# Mutating a nanobody against a bacterial metal-sulfur cluster assembly factor

The target is a bacterial metal-sulfur cluster assembly factor: MNQNKLQKANPMNEAEVREVLKTVVDPEIGINIVDLGLIYKIETQPDSIRVELTMTSPTCPLHQVIITQMEQILRQNFPDAKNIDSQLVWYPPWSPDMMSDEAKSRLGWGL

The starting nanobody, numbered sequentially along its chain: EVQLVESGGGLVQAGGSLRLSCVASGITISVAATAWYRQPPGNERDWVATILFQFTTYADSVKGRFTVSRDNAKNTLYLQMNSLEPEDTATYYCWDKPYNIWGQGTLVTVSS

Predicted structure:
Amino acid sequence: MNQNKLQKANPMNEAEVREVLKTVVDPEIGINIVDLGLIYKIETQPDSIRVELTMTSPTCPLHQVIITQMEQILRQNFPDAKNIDSQLVWYPPWSPDMMSDEAKSRLGWGL
Amino acid sequence: EVQLVESGGGLVQAGGSLRLSCVASGITISVAATAWYRQPPGNERDWVATILFQFTTYADSVKGRFTVSRDNAKNTLYLQMNSLEPEDTATYYCWDKPYNIWGQGTLVTVSS
Repeated sequence: MNQNKLQKANPMNEAEVREVLKTVVDPEIGINIVDLGLIYKIETQPDSIRVELTMTSPTCPLHQVIITQMEQILRQNFPDAKNIDSQLVWYPPWSPDMMSDEAKSRLGWGL
Repeated sequence: EVQLVESGGGLVQAGGSLRLSCVASGITISVAATAWYRQPPGNERDWVATILFQFTTYADSVKGRFTVSRDNAKNTLYLQMNSLEPEDTATYYCWDKPYNIWGQGTLVTVSS
């Protein structure tokens, strides 16, 4: 019988990848990287995941910690992904308007 | 112990300037949205300005006159207030939104 179905059958599509990425929290801000609007692109193939992401500041020292946590959680949740590629991008520059409404409200942005 | 301590308030003539400071201890203000609020005598607390990283936003009543900034090395939030008017008279508070912590305030009085 198919044992992979017992892992909640996380299909490798953009929506499921995005949902899993919500478990990755920026340790300084305390909000997950999806709600912060840091994920610019998710591309999936049958055996690979590619994520383009940015940081809230070009001088953020935590980018490698966040990337490492992201790749680890993606490997744990998508065992069929032979390749996981993370690309840090700086264009367009991040702004607080890219945050979800929930994150904006929690941080008091746009009152 | 987590504290925010405002300072720099005082009496100033209309048209003058003041710079307020908010020193944080027990938390790091460099990472989260922090804000200035003010409470005019006998009134409710009004939002003045918010800073998140290098991004700032202001209440319409203070745009162009007030500038919020942060010095991460000193764990300090500033409010530069220029072209002060009597309606700017209030107790000014800093607020750390993630921890929901307020300072005790610093009084600014603007005389005509």

Every structure and binding effect described here is computed rather than measured.

## V31->M + T57->K

The V31->M + T57->K variant is predicted to bind more tightly than the starting nanobody. In the binder's CDR1, V31 only grazes target E28, whereas the longer methionine lies against it. In CDR2, K57 keeps threonine's contact with target W109 and adds a hydrogen bond to that residue's backbone.

Extra reach plausibly helps at both sites, though their contributions cannot be separated. This design becomes the current lead.

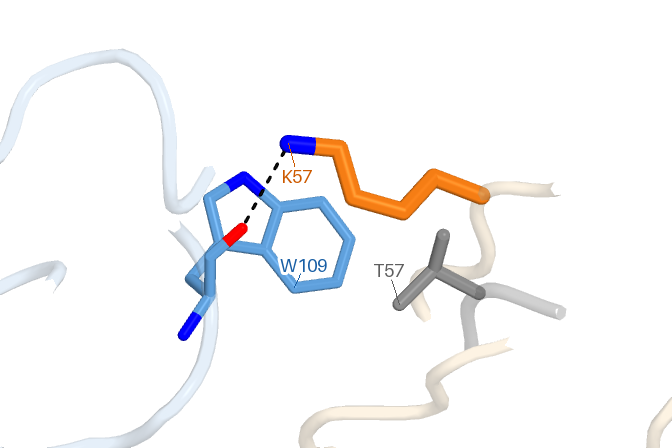
T57->K beside target W109, with the old side chain in gray, the new one in orange and the target in blue. Only one of the repeated predictions is pictured each time, with dashes for its possible hydrogen bonds; the text goes by what most predictions agree on, which may be fewer bonds.

## F53->M + F55->I + K57->R

Variant F53->M + F55->I + K57->R is modelled as a severely compromised binder. In the current lead, F53 rests against target I29, T56 and W94, F55 covers target W94, S95, P96 and W109, and K57 bonds to the target backbone.

The variant cannot be placed reliably, so its contacts are unknown. Losing broad aromatic surfaces is a possible cause, but arginine may also contribute. None of these mutations is kept.

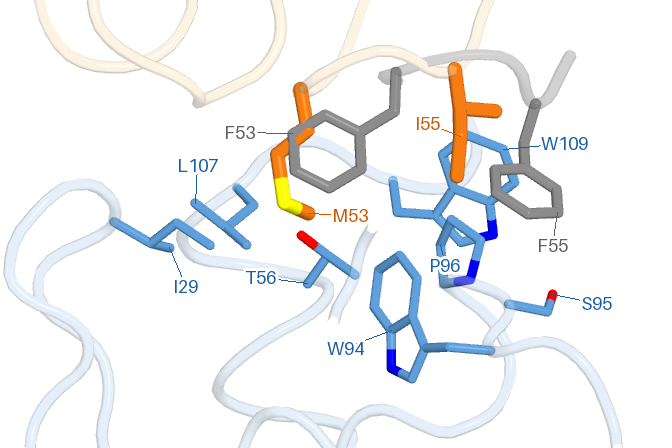
F55->I and F53->M with target I29, T56, W94, P96 and W109.

## F55->V

The predicted consequence of F55->V is weakened binding. No dependable pose emerges, but this design does isolate position 55. Phenylalanine offers a flat face to the rings of target W94, P96 and W109, and a short, branched valine probably cannot span them, hydrophobic though it is. The current lead keeps F55.

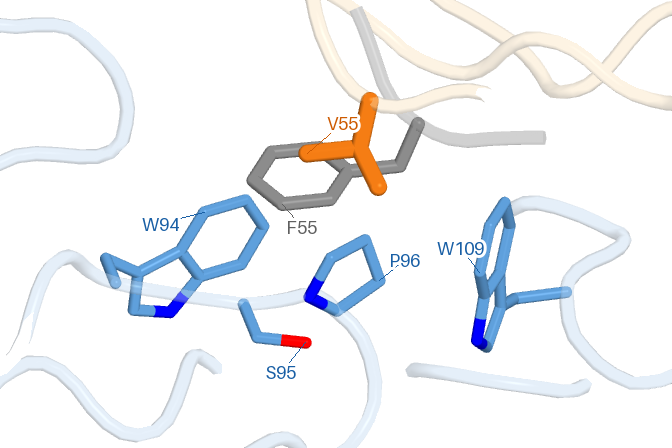
F55->V beside target W94, S95, P96 and W109.

## L52->V + F55->T

The L52->V + F55->T variant is expected to bind far less tightly than the current lead. Binder L52 normally meets target P96, L107 and W109, sharing a nonpolar patch with binder F55. Both replacements are smaller, and threonine adds a hydroxyl. They may leave that patch poorly covered, although the variant's placement is too uncertain to show this. Both are discarded.

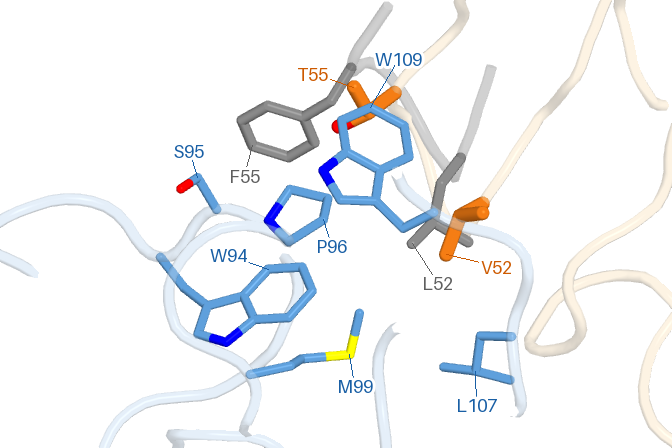
F55->T and L52->V with target W94, P96, M99, L107 and W109.

## A32->T + L52->N

Variant A32->T + L52->N behaves in the predictions as a much poorer binder. In the current lead, A32 only brushes target L107, while L52 sits among nonpolar target side chains.

Asparagine is close to leucine in size, but its amide is costly to bury without hydrogen-bond partners. With no trustworthy pose, that remains a guess, and the larger threonine could matter too. Neither mutation is retained.

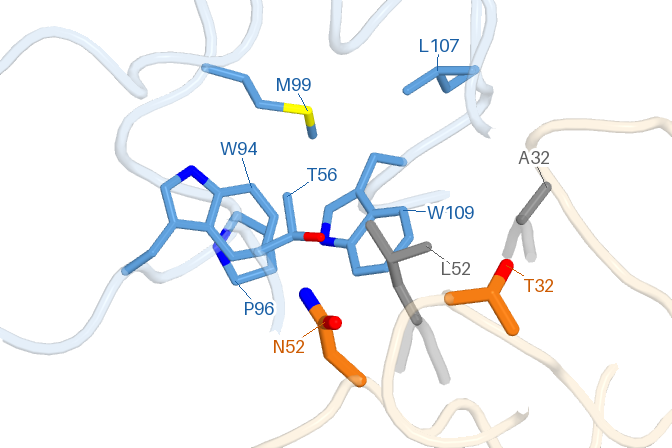
L52->N and A32->T with target W94, P96, M99, L107 and W109.

## K97->Y

The computed consequence of K97->Y is strengthened binding. The CDR3 lysine lies along target R106 and G108. Tyrosine instead leans on target I29 and L107 and hydrogen-bonds to the I29 backbone. A ring with a polar tip seems better suited here than a positive charge beside arginine.

Elsewhere, binder W47 gains contact with target G110 and binder T50 bonds to the backbone of target G108. Some contacts disappear, including the hydrogen bond from binder K57. Y97 joins the current lead.

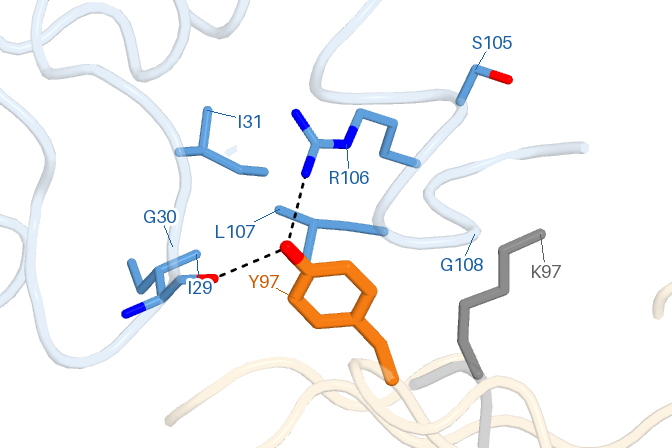
K97->Y among target I29, I31, R106, L107 and G108.

## T50->A + F53->A + P98->M

The T50->A + F53->A + P98->M variant is predicted to bind more tightly than the current lead. A50 gives up threonine's hydrogen bond to target G108 and nestles against target L107 and W109. A53 loses nearly all of phenylalanine's contacts, while M98 reaches target G30, where proline had no consistent partner.

The nanobody also shifts. Its A32 and A33 now form backbone-to-backbone hydrogen bonds with target E28 and I29, respectively, and A33 meets target I31. Trimming CDR2 may let CDR1 settle against this target loop, but no single mutation can be credited. All three are carried forward.

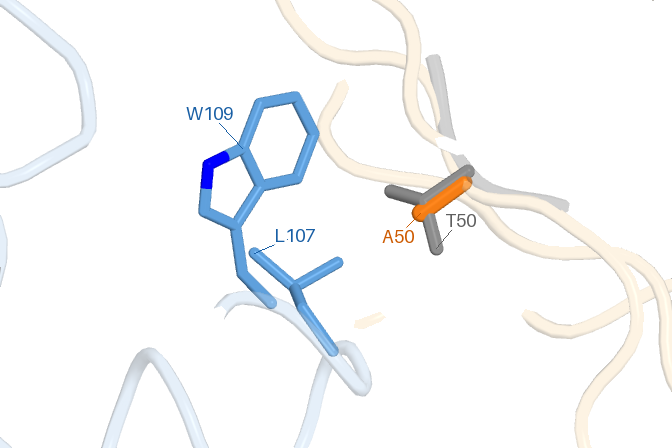
T50->A beside target L107 and W109, with the old binder laid onto the new pose.

## M31->H + A50->W

Variant M31->H + A50->W is computed to be a badly compromised binder. Locally, it looks attractive: H31 keeps methionine's contact with target E28, adds a hydrogen bond there and reaches target C60 and P61. W50 still touches target L107 and W109 and bonds to the L107 backbone.

However, the nanobody moves, and its A32 and A33 lose their backbone pairing. The bulky tryptophan may force that move, trading a good overall fit for local gains. The current lead stands.

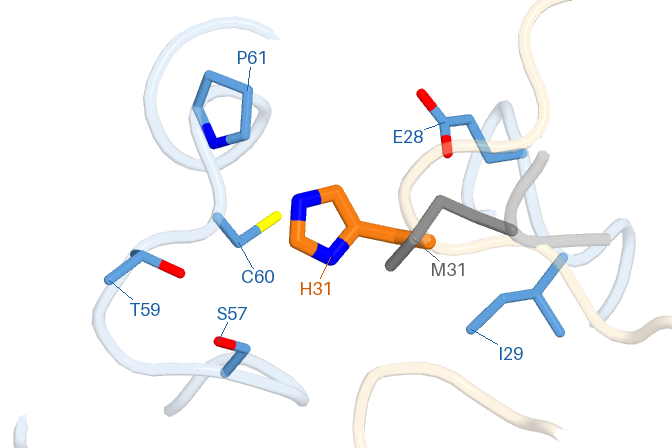
M31->H with target E28, I29, C60 and P61.

## A50->V

The expected consequence of A50->V is greatly weakened binding. Alanine's methyl group fits against target L107 and W109, whereas the valine variant finds no convincing placement. Similarly sized threonine was accommodated before the nanobody shifted, so the likely lesson is that the newer pose leaves very little room here. A50 stays.

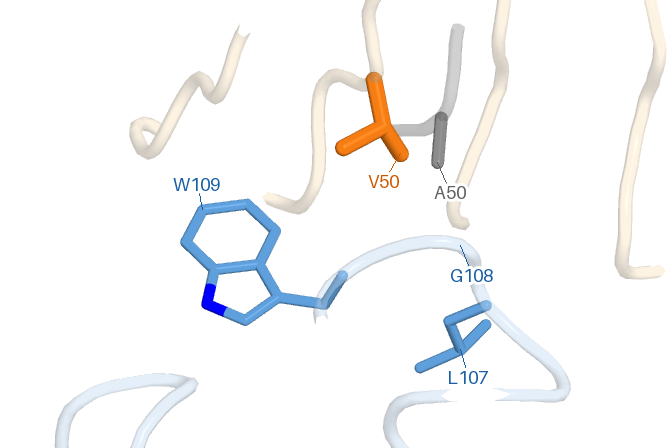
A50->V beside target L107, G108 and W109.

## A32->V

The A32->V variant is predicted to bind much less tightly than the current lead. Valine only skims target E28, I29 and G30, and alanine's backbone hydrogen bond to E28 is gone. Binder A50 also loses target W109.

A new backbone bond between binder M31 and target G30 apparently does not compensate. Branching so near the main chain may disturb the close approach of the loops, and the mutation is dropped.

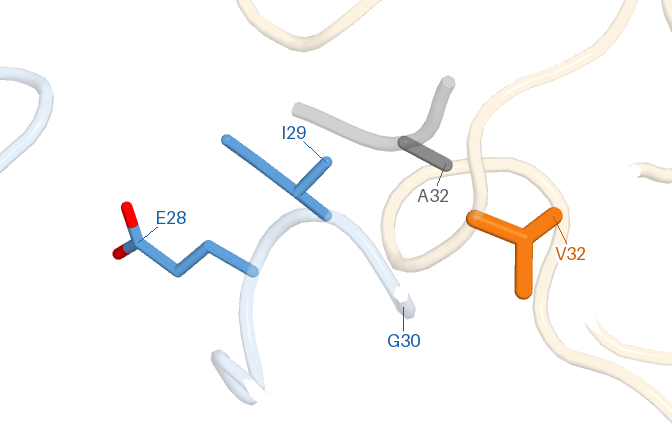
A32->V beside target E28, I29 and G30.

## A53->L

Variant A53->L is modelled as a poorer binder than the current lead. Alanine scarcely reaches target I29, while leucine recovers the contacts with target I29, T56 and W94 that phenylalanine once made. Meanwhile, binder F55 loses target W94. Filling this space may therefore cost a neighbour a more useful interaction. A53 is retained.

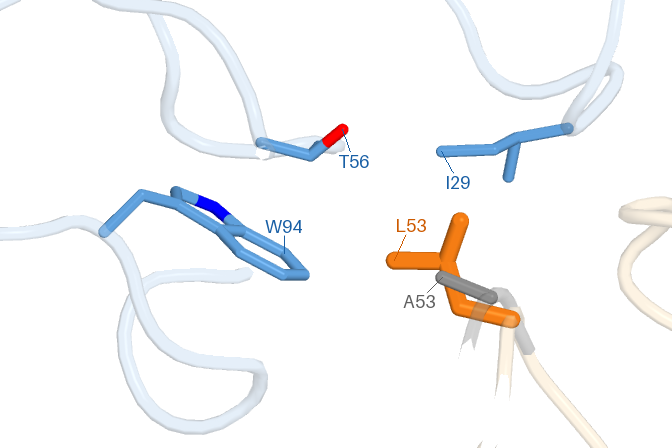
A53->L beside target I29, T56 and W94.

## A50->L + M98->T

The predicted consequence of A50->L + M98->T is a large loss of binding. The mutations replace the methyl facing target L107 and W109 and shorten the side chain that reaches target G30. The resulting pose is unresolved. Crowding at binder position 50 would agree with the valine result, but the cost of T98 is unknown. Neither is adopted.

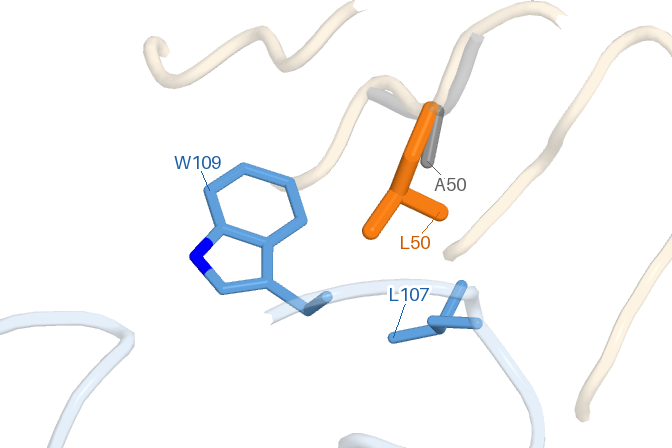
A50->L beside target L107 and W109, with the variant laid onto the earlier design's pose.

## T34->M

The T34->M variant is expected to bind more tightly than the current lead. Both threonine and methionine make only glancing contact with target L107, so direct contacts do not explain the gain. Binder L52 now engages that same target leucine, which suggests an indirect adjustment of the binding loops. M34 becomes part of the current lead.

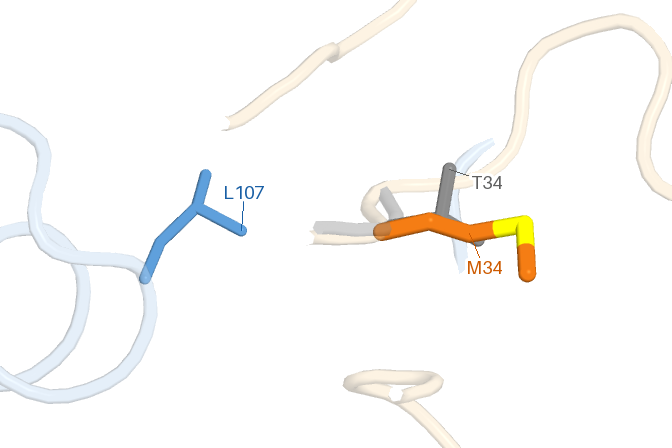
T34->M near target L107.

## A32->D + A50->P + Y97->F

Variant A32->D + A50->P + Y97->F behaves in the predictions as a far weaker binder. D32 puts a negative charge near target E28, where alanine made a backbone bond. P50 touches target G108 in place of L107. F97 keeps target I31, R106 and L107 but loses A103 and the hydrogen bond to R106.

Binder A33 also loses its backbone pairing. Charge repulsion is a plausible contributor, though any of the three changes could do harm. All are set aside.

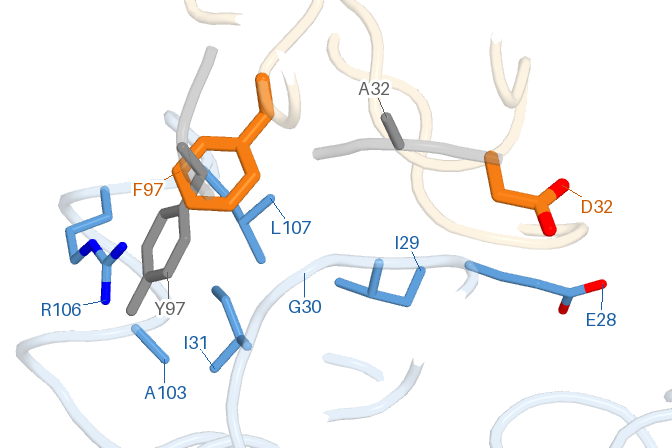
Y97->F and A32->D with target E28, I31, A103, R106 and L107.

## A33->G + M34->F + A50->S

The computed consequence of A33->G + M34->F + A50->S is sharply weakened binding. Glycine removes the methyl that meets target I31 and L107 and may loosen the backbone bonded to target I29. Phenylalanine adds rigid bulk at position 34, and serine brings a hydroxyl to the nonpolar contact with target L107 and W109. No credible pose is available to distinguish these explanations, and the current lead is unchanged.

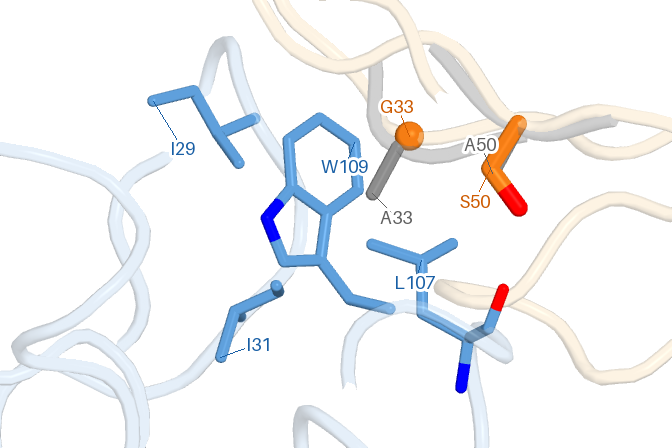
A50->S and A33->G with target I29, I31, L107 and W109, the variant laid onto the earlier design's pose.

## Y97->G

The Y97->G variant is predicted to bind far less tightly than the current lead. By this stage, Y97 lies against target I31, A103, R106 and L107, with a backbone hydrogen bond to R106. Glycine retains only faint contact with the last two.

The nanobody repositions and its CDR1 backbone pairing disappears, suggesting that the ring helps hold the whole pose. Glycine is rejected.

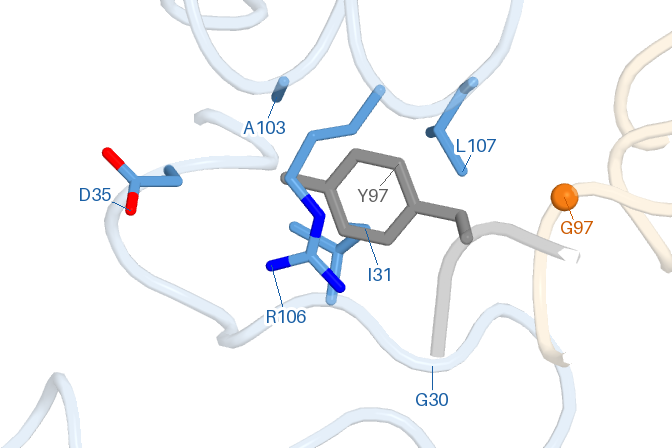
Y97->G among target I31, A103, R106 and L107.

## Y97->L

Variant Y97->L is modelled as a compromised binder, though less severely than the glycine design. Leucine preserves contact with target I31, R106 and L107 but misses A103 and the hydrogen bond to R106.

Binder M98 gains target P27, E28 and I29, yet the CDR1 backbone pairing is again lost. Nonpolar bulk seems to replace only part of what tyrosine supplies, and Y97 remains.

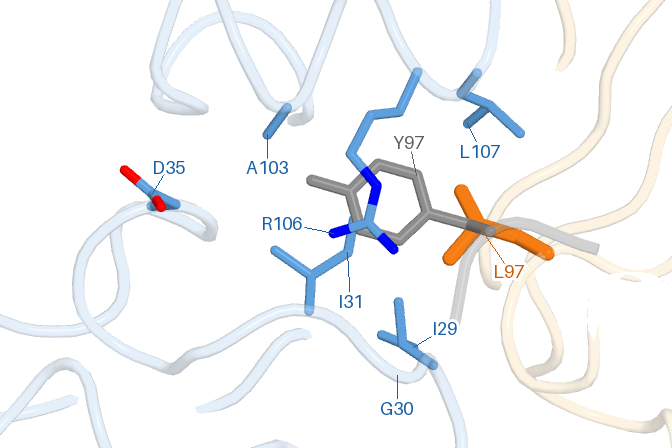
Y97->L among target I29, I31, A103, R106 and L107.

## A32->G

The expected consequence of A32->G is weakened binding. The backbone bond to target E28 survives, while target L107 loses binder L52 and gains binder W47. These contacts offer no clear explanation, although glycine's flexibility may make CDR1 costlier to hold in place. Alanine is kept.

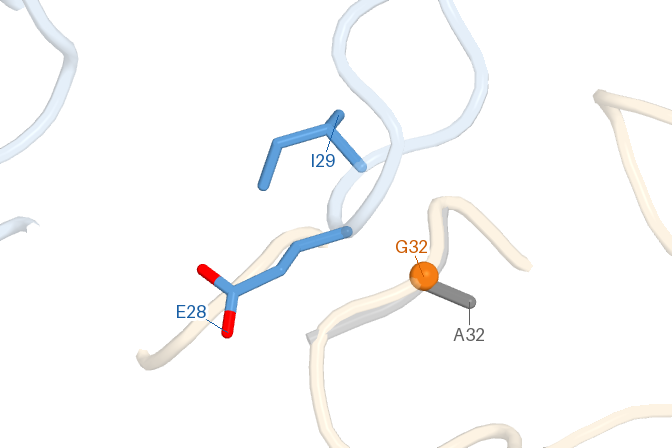
A32->G beside target E28 and I29.

## What the predictions favor

The best design is the lead established by T34->M, which is predicted to bind far more tightly than the starting nanobody. It carries V31->M + T34->M + T50->A + F53->A + T57->K + K97->Y + P98->M.

Its sequence is: EVQLVESGGGLVQAGGSLRLSCVASGITISMAAMAWYRQPPGNERDWVAAILAQFTKYADSVKGRFTVSRDNAKNTLYLQMNSLEPEDTATYYCWDYMYNIWGQGTLVTVSS

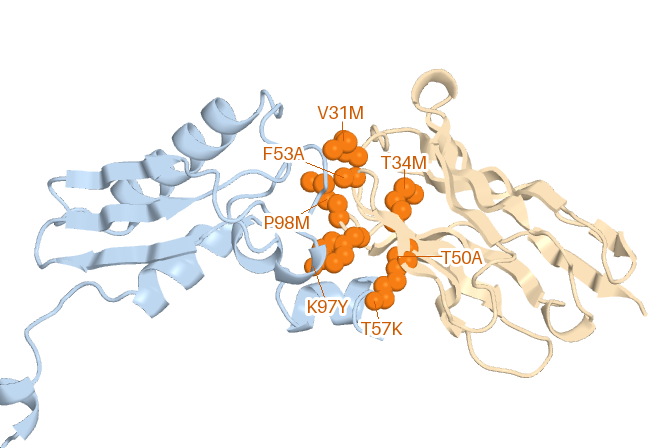
The whole final complex, with the target pale blue, the binder pale orange and side chains that differ from the start as orange spheres.

The predictions favor a binder that pairs its CDR1 backbone with target E28 and I29 while covering the nonpolar surface around target L107 and W109. Alanines at binder positions 32 and 33 suit that pairing, with binder M31 and M98 touching the same target loop. Alanine is also favored at 50 and 53, and methionine at 34, probably indirectly.

Larger side chains supply the cover. Tyrosine at binder position 97 bridges target I31 and the helix bearing A103, R106 and L107. Phenylalanine at 55 spans target W94, P96 and W109, beside a nonpolar leucine at 52. Binder W47 and K57 hydrogen-bond to the target backbone, and binder W95 meets target R106 and L107, although neither tryptophan is varied here.

The predictions argue against enlarging binder positions 32, 50 or 53, putting glycine at 32, or removing the rings at 55 and 97. Negative charge near target E28 and polar groups at binder 50 or 52 also look unfavorable in this interface, though that evidence comes only from combined mutations. Once the CDR1 backbone pairing is established, every design that breaks it is predicted to bind less well, whatever contacts it gains.